Target, pleckstrin homology-like domain family A member 2: MKSPDEVLREGELEKRSDSLFQLWKKKRGVLTSDRLSLFPASPRARPKELRFHSILKVDCVERTGKYVYFTIVTTDHKEIDFRCAGESCWNAAIALALIDFQNRRALQDFRSRQERTAPAAPAEDAVAAAAAAPSEPSEPSRPSPQPKPRTP

Starting minibinder: MSLRQFIRRLMIKYDESEEGDRESVLYEIFDHLVEMASSSDPDEVRYAFRMLLELRKFVASSPNRNDALLSRTESAIESIAERYGLSPSSQ

Structure prediction before any mutation:
Amino acid sequence: MKSPDEVLREGELEKRSDSLFQLWKKKRGVLTSDRLSLFPASPRARPKELRFHSILKVDCVERTGKYVYFTIVTTDHKEIDFRCAGESCWNAAIALALIDFQNRRALQDFRSRQERTAPAAPAEDAVAAAAAAPSEPSEPSRPSPQPKPRTP
Amino acid sequence: MSLRQFIRRLMIKYDESEEGDRESVLYEIFDHLVEMASSSDPDEVRYAFRMLLELRKFVASSPNRNDALLSRTESAIESIAERYGLSPSSQ
């Protein structure tokens, strides 16, 4: 089991600022199993965290003689541009860690759905509750089609 | 490749270009942003509009200001804002 505090990679990369045509800012990156932390050069500035829960993908955009340019796309469709020395392999390291995180989360979600479809624990039937108070339908209380059926 | 990713490649081209080549790259960026603003996807239109506002700001503040590109950029912003009901404010 990987500890969320275990450092998978640490080193330098650059992040583009939010303004178009702005300078690239050097950051010290610290990669763990569930996030990328970015420490600015100034010790007074706060580090920023890019949690894998909020990351959709890592796109390799371009490789030049000096840099690999890549973009992290968030689940809310923000795009954060990076570049690194090609030998540092930051783009590959982040992408692999993200895939591993996504696989672990998908397995956890699958197990949670199995537990919800196993023999009922607290509530036998919503029929008695529906007879007493027909409330607005709640998606957790509705039998809804599962996105992944439990078929062998 | 997405239109956003193509714009990013052009911005990288700008970063990697020598000063004498950069103006041509700015015209390429402008042209592709205008094309993107004709997309049927409203998120792409909004992205292109915001990037055109940033391009206007950048061109307007440049020491060797390209007045022709600035005028084209301002005209595109105004046309897109009218067509899609967007605000051209970028203060």

The site has two parts. The target's strands present Val61 and Tyr69 among polar residues, including Arg16, Glu62, Glu79 and Asp81, and face the binder's helix 1. A target loop carries Leu20 and Phe21, which meet side chains from three binder helices.

All structures and outcomes here are computed, and none has been measured. Each step mutates the parent, meaning the best design so far, and mutated residues are always the binder's.

Step 1 makes Arg4 to Phe and Arg8 to Pro, both in helix 1. Arg4 grazes target Glu79, while Arg8 rests on target Val61 and forms salt bridges with Glu79 and Asp81. The pair is predicted to make the binder less sticky. No reliable pose emerges. Two positive charges vanish beside an acidic patch, and proline can disrupt a helix, so either effect could contribute.

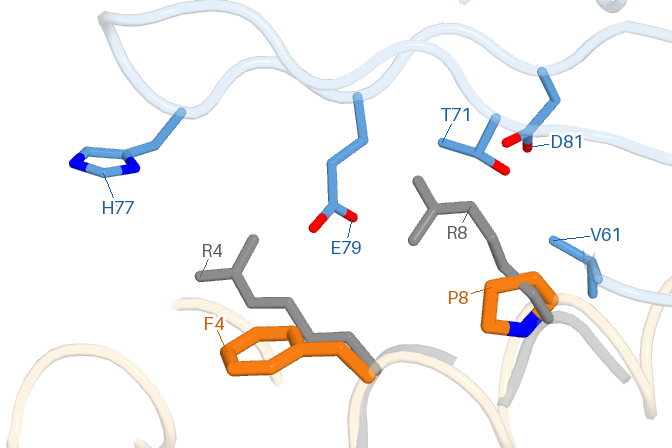
Arg4 to Phe and Arg8 to Pro, overlaid on the parent's pose near target Val61, Glu79 and Asp81, with old side chains gray, new ones orange and target residues blue. Only one of the repeated predictions is pictured each time, with dashes for its possible hydrogen bonds; a bond that most other predictions lack is treated as absent in the text.

Step 2 changes Tyr14 to Ile in helix 1, where the tyrosine lies against target Phe21. The mutant should bind about as avidly as the parent. Ile14 makes no lasting contact, but binder Met11 now reaches Phe21 and may compensate.

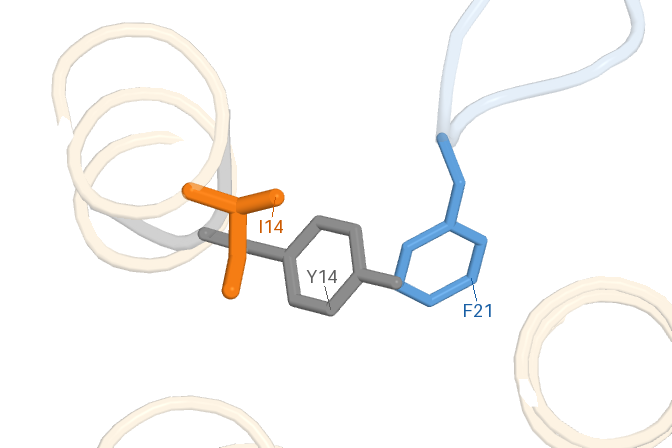
Tyr14 to Ile, with target Phe21.

Step 3 combines Arg8 to Asn, at the acidic patch, with Ile29 to Phe, where helix 2 touches target Phe21. Against the parent, this likely ties on binding. Asn8 hydrogen-bonds to target Arg16, and Phe29 covers target Leu20 and Phe21. Position 8 loses its salt bridges, but binder Arg4 picks up target Asp81, which may cushion the loss.

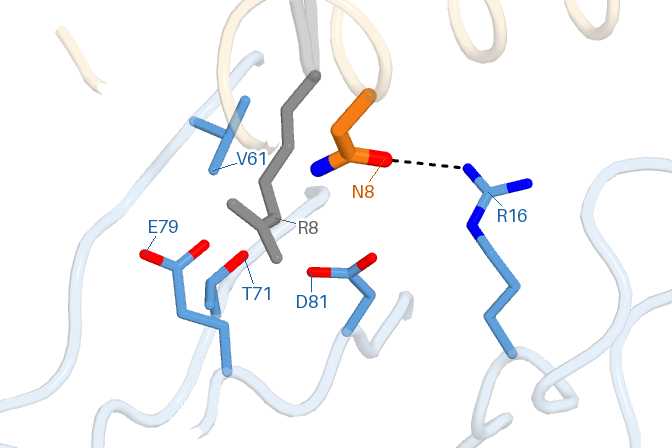
Arg8 to Asn, with target Arg16, Val61, Glu79 and Asp81.

Step 4 is Arg9 to Lys in helix 1. The arginine hydrogen-bonds to the backbone of target Val61 and pairs with target Glu62. The modelled binder comes out about as sticky as before. Lysine keeps the salt bridge and drops the backbone bond, which suggests that bond is dispensable here.

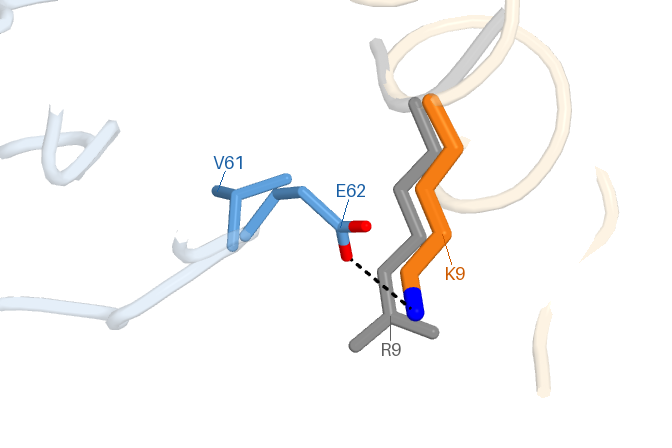
Arg9 to Lys, with target Val61 and Glu62.

Step 5 tries Arg8 to Lys, again at the residue spanning target Val61, Glu79 and Asp81. This mutant should bind more avidly than the parent, and it becomes the new parent. Lys8 keeps both salt bridges and the Val61 contact. Its compact charged tip may fit the acid pair better, though the contacts alone don't explain the gain.

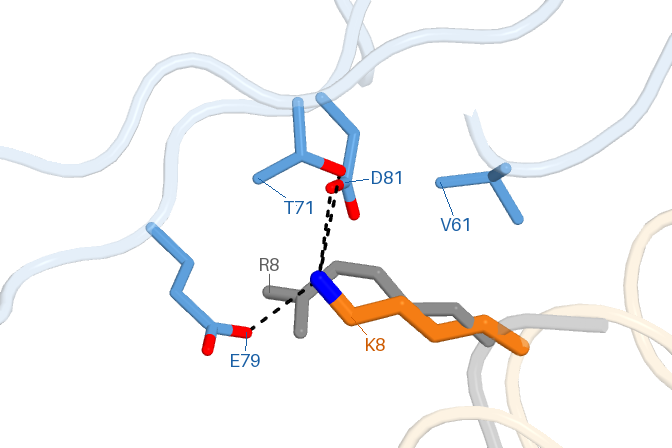
Arg8 to Lys, with target Val61, Thr71, Glu79 and Asp81.

Step 6 makes Glu54 to Arg and Phe58 to Tyr in helix 3. Glu54 skims the target loop, and Phe58 sits on its Phe21. The likely result is a tie on binding. Arg54 hydrogen-bonds to the backbone of target Asp18 and Tyr58 stays on Phe21, but binder Met11 and Met51 leave target Leu20. Gains and losses may cancel.

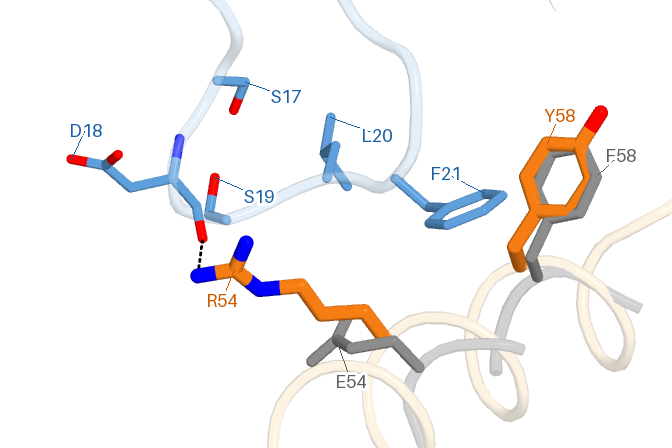
Glu54 to Arg and Phe58 to Tyr, with target Asp18, Leu20 and Phe21.

Step 7 changes Glu16 to Tyr in helix 1. The glutamate nestles against target Thr64 and Tyr69, hydrogen-bonding to both. The mutation is predicted to leave the binder far less sticky. Tyr16 only leans on Thr64, and the salt bridges from binder Arg9 and Asp15 to target Glu62 and Arg16 also disappear. A bulky ring probably cannot replace a carboxylate that accepts bonds from two hydroxyls, and it may displace its neighbors.

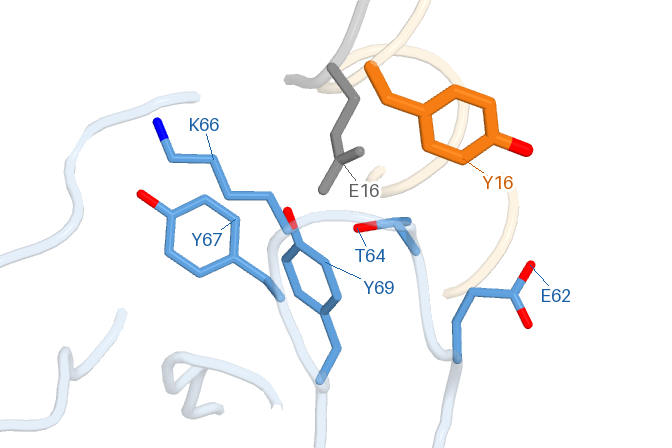
Glu16 to Tyr, with target Glu62, Thr64 and Tyr69.

Step 8 pairs Ile12 to Val with Glu54 to His. Ile12, in helix 1, contacts target Val61, Glu62 and Tyr69, while Glu54 just brushes the loop. The mutant is expected to bind more avidly, so both mutations enter the parent. Val12 keeps Glu62 and Tyr69, His54 only grazes the loop, and binder Asp15 now rests on target Tyr69. A smaller residue may seat helix 1 better, or removing a negative charge near target Asp18 may help. The two cannot be separated here.

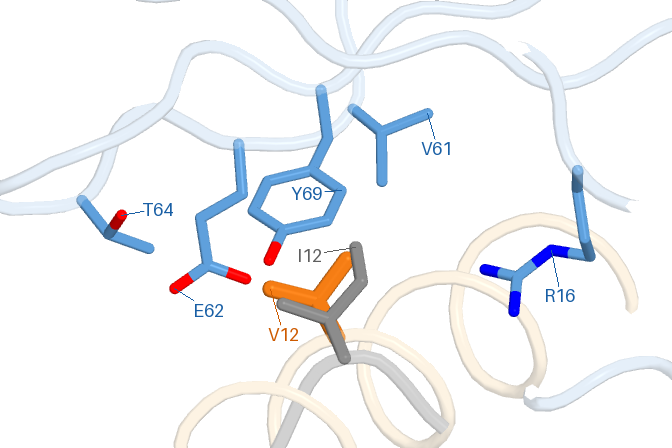
Ile12 to Val, with target Val61, Glu62 and Tyr69.

Step 9 makes Lys8 to Ile and Arg9 to Met. Lys8 bridges target Glu79 and Asp81, and Arg9 bonds to the backbone of target Val61. Against the parent, this likely loses heavily on binding. The mutant has no convincing pose, plausibly because two greasy side chains now face an acidic surface.

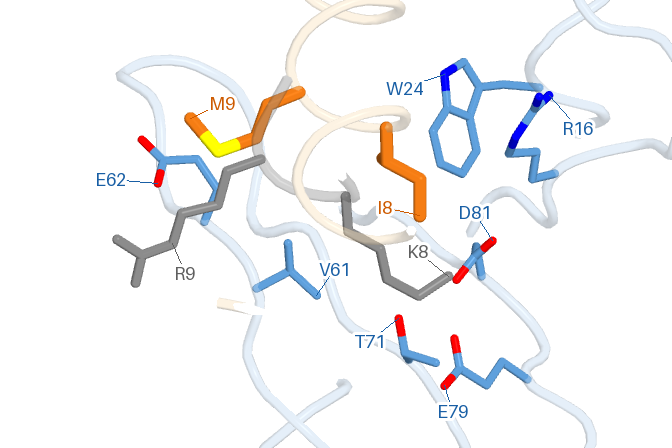
Lys8 to Ile and Arg9 to Met, with target Val61, Glu62, Glu79 and Asp81.

Step 10 replaces the same two contact residues, with Lys8 to Leu and Arg9 to Met. The binder is predicted to be far less sticky. Again no pose is dependable, so moving the branch point at position 8 does not seem to make up for the missing charges.

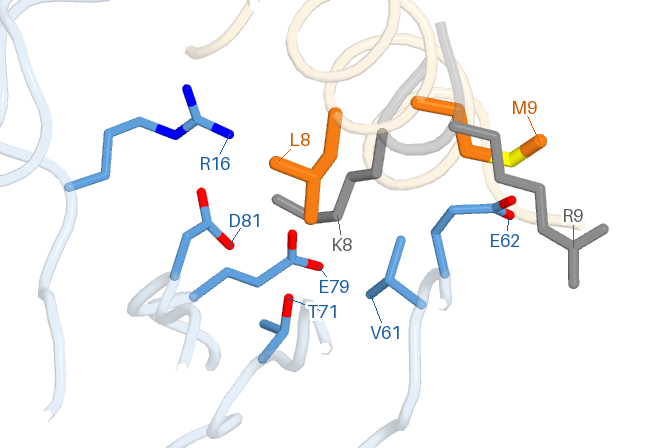
Lys8 to Leu and Arg9 to Met, with target Val61, Glu62, Glu79 and Asp81.

Step 11 combines Val34 to Ala in helix 2 with Lys57 to Glu in helix 3. Val34 has no stable target contact, and Lys57 lightly touches target Ser19 and Leu20. The mutant should bind less avidly than the parent. Neither new residue holds onto the target, so the contacts explain little. Looser packing within the binder and repulsion from target Asp18 are both possible.

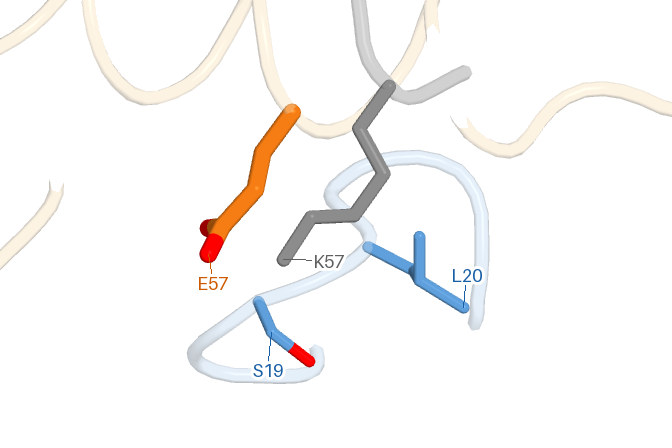
Lys57 to Glu, with target Ser19 and Leu20.

Step 12 is Arg50 to Lys, at a helix 3 position with no persistent target contact. It likely ties with the parent on binding. Lys50 also stays clear and preserves the charge, so there is little for the target to notice.

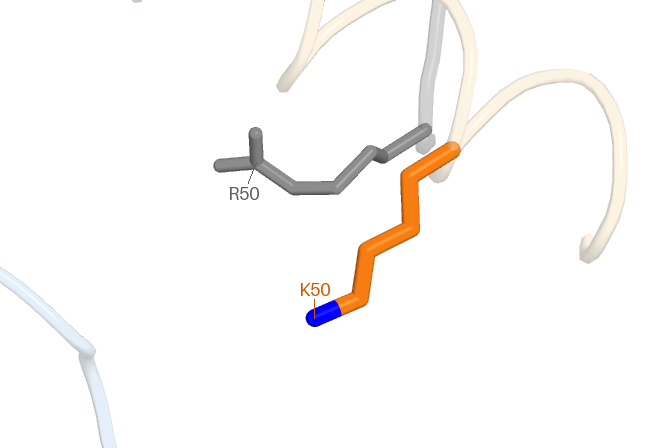
Arg50 to Lys, with no target residue near enough to draw.

Step 13 makes Lys8 to Leu and Met11 to Phe in helix 1. Lys8 holds the acid pair, and Met11 lies against target Arg16 and Phe21. The modelled binder is much less sticky. It finds no trustworthy pose. Losing the lysine is a suspect, and the ring's own effect cannot be read.

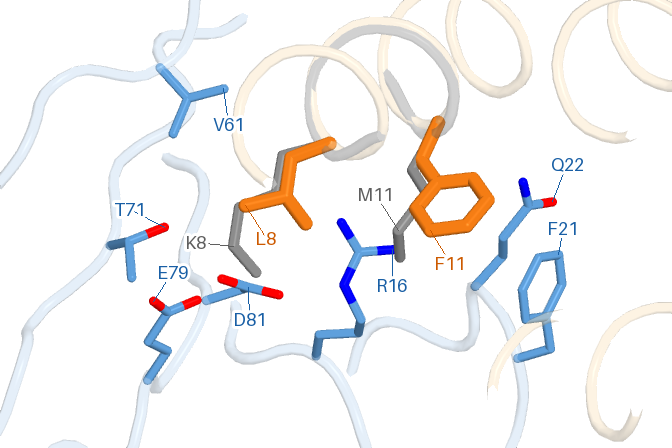
Lys8 to Leu and Met11 to Phe, with target Arg16, Phe21, Glu79 and Asp81.

Step 14 changes Met51 to Gln in helix 3, where the parent's methionine makes no regular target contact. The mutant should bind about as the parent does. Gln51 touches target Leu20 and hydrogen-bonds to its backbone, but binder Met11 leaves target Arg16 and binder Asp15 leaves target Tyr69, perhaps offsetting the new bond.

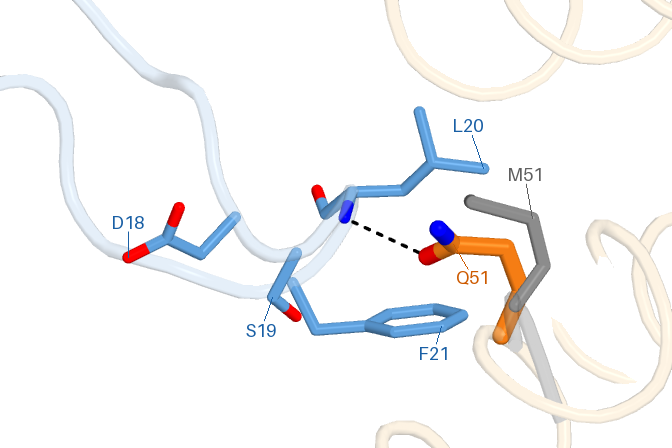
Met51 to Gln, with target Asp18, Leu20 and Phe21.

Step 15 makes Lys8 to Leu alone, at the contact with target Val61, Glu79 and Asp81. Against the parent, it likely loses badly on binding. Leu8 still touches Val61, but both salt bridges go. Leucine apparently leaves the acids without a partner, whereas the asparagine in step 3 stayed polar and had help from binder Arg4.

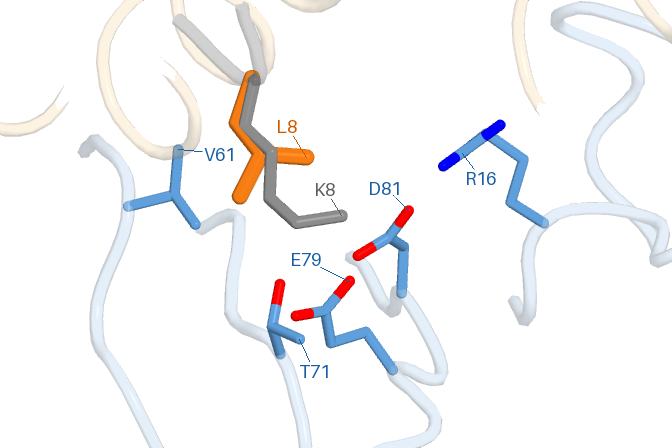
Lys8 to Leu, with target Val61, Glu79 and Asp81.

Step 16 combines Gln5 to Met, Met11 to Val and Met51 to Gln. Gln5, in helix 1, bonds to the backbone of target Cys60, Met11 touches target Arg16 and Phe21, and Met51 has no firm contact. The trio is predicted to make the binder stickier, and all three are kept. Met5 lies across target Asp59 and Val61, Val11 meets target Leu20, and Gln51 bonds to the backbone of target Asp18 and Leu20. Since Gln51 alone tied, the helix 1 mutations probably contribute, alone or together with it.

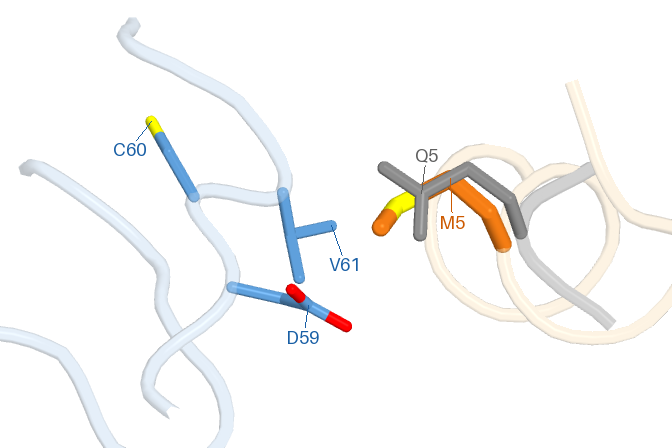
Gln5 to Met, with target Asp59, Cys60 and Val61.

That mutant is the best design overall, with predicted binding far better than the start. It carries Met5, Lys8, Val11, Val12, Gln51 and His54.

Final sequence: MSLRMFIKRLVVKYDESEEGDRESVLYEIFDHLVEMASSSDPDEVRYAFRQLLHLRKFVASSPNRNDALLSRTESAIESIAERYGLSPSSQ

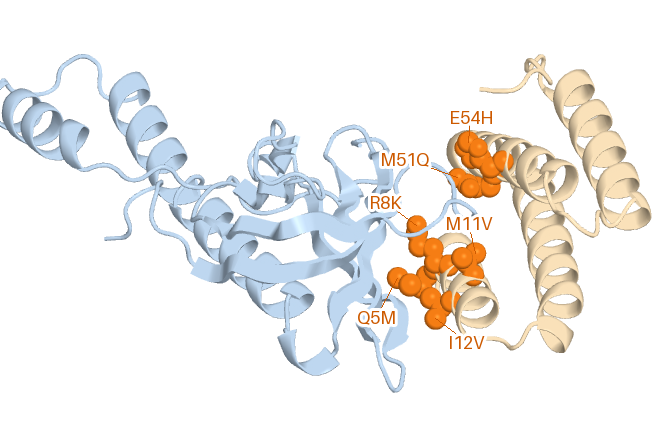
The final complex, with the target pale blue, the binder pale orange and side chains that differ from the start as orange spheres.

The predictions favor a helix 1 that matches the strands' polar groups. Put lysine at binder position 8 for target Glu79 and Asp81, with Arg4 nearby, and keep Glu16 for target Thr64 and Tyr69. Position 9 accepts arginine or lysine, and Asp15, never mutated, pairs with target Arg16. Nonpolar Met5, Val11 and Val12 fill in around these, though none was tested alone.

At the target loop, the favored design surrounds Phe21 with the binder's hydrophobic Ile29, Leu55 and Phe58, while polar Gln51 and His54 offer hydrogen bonds. Avoid hydrophobic residues or proline at position 8, an aromatic ring at 16, and the combination of Ala34 and Glu57.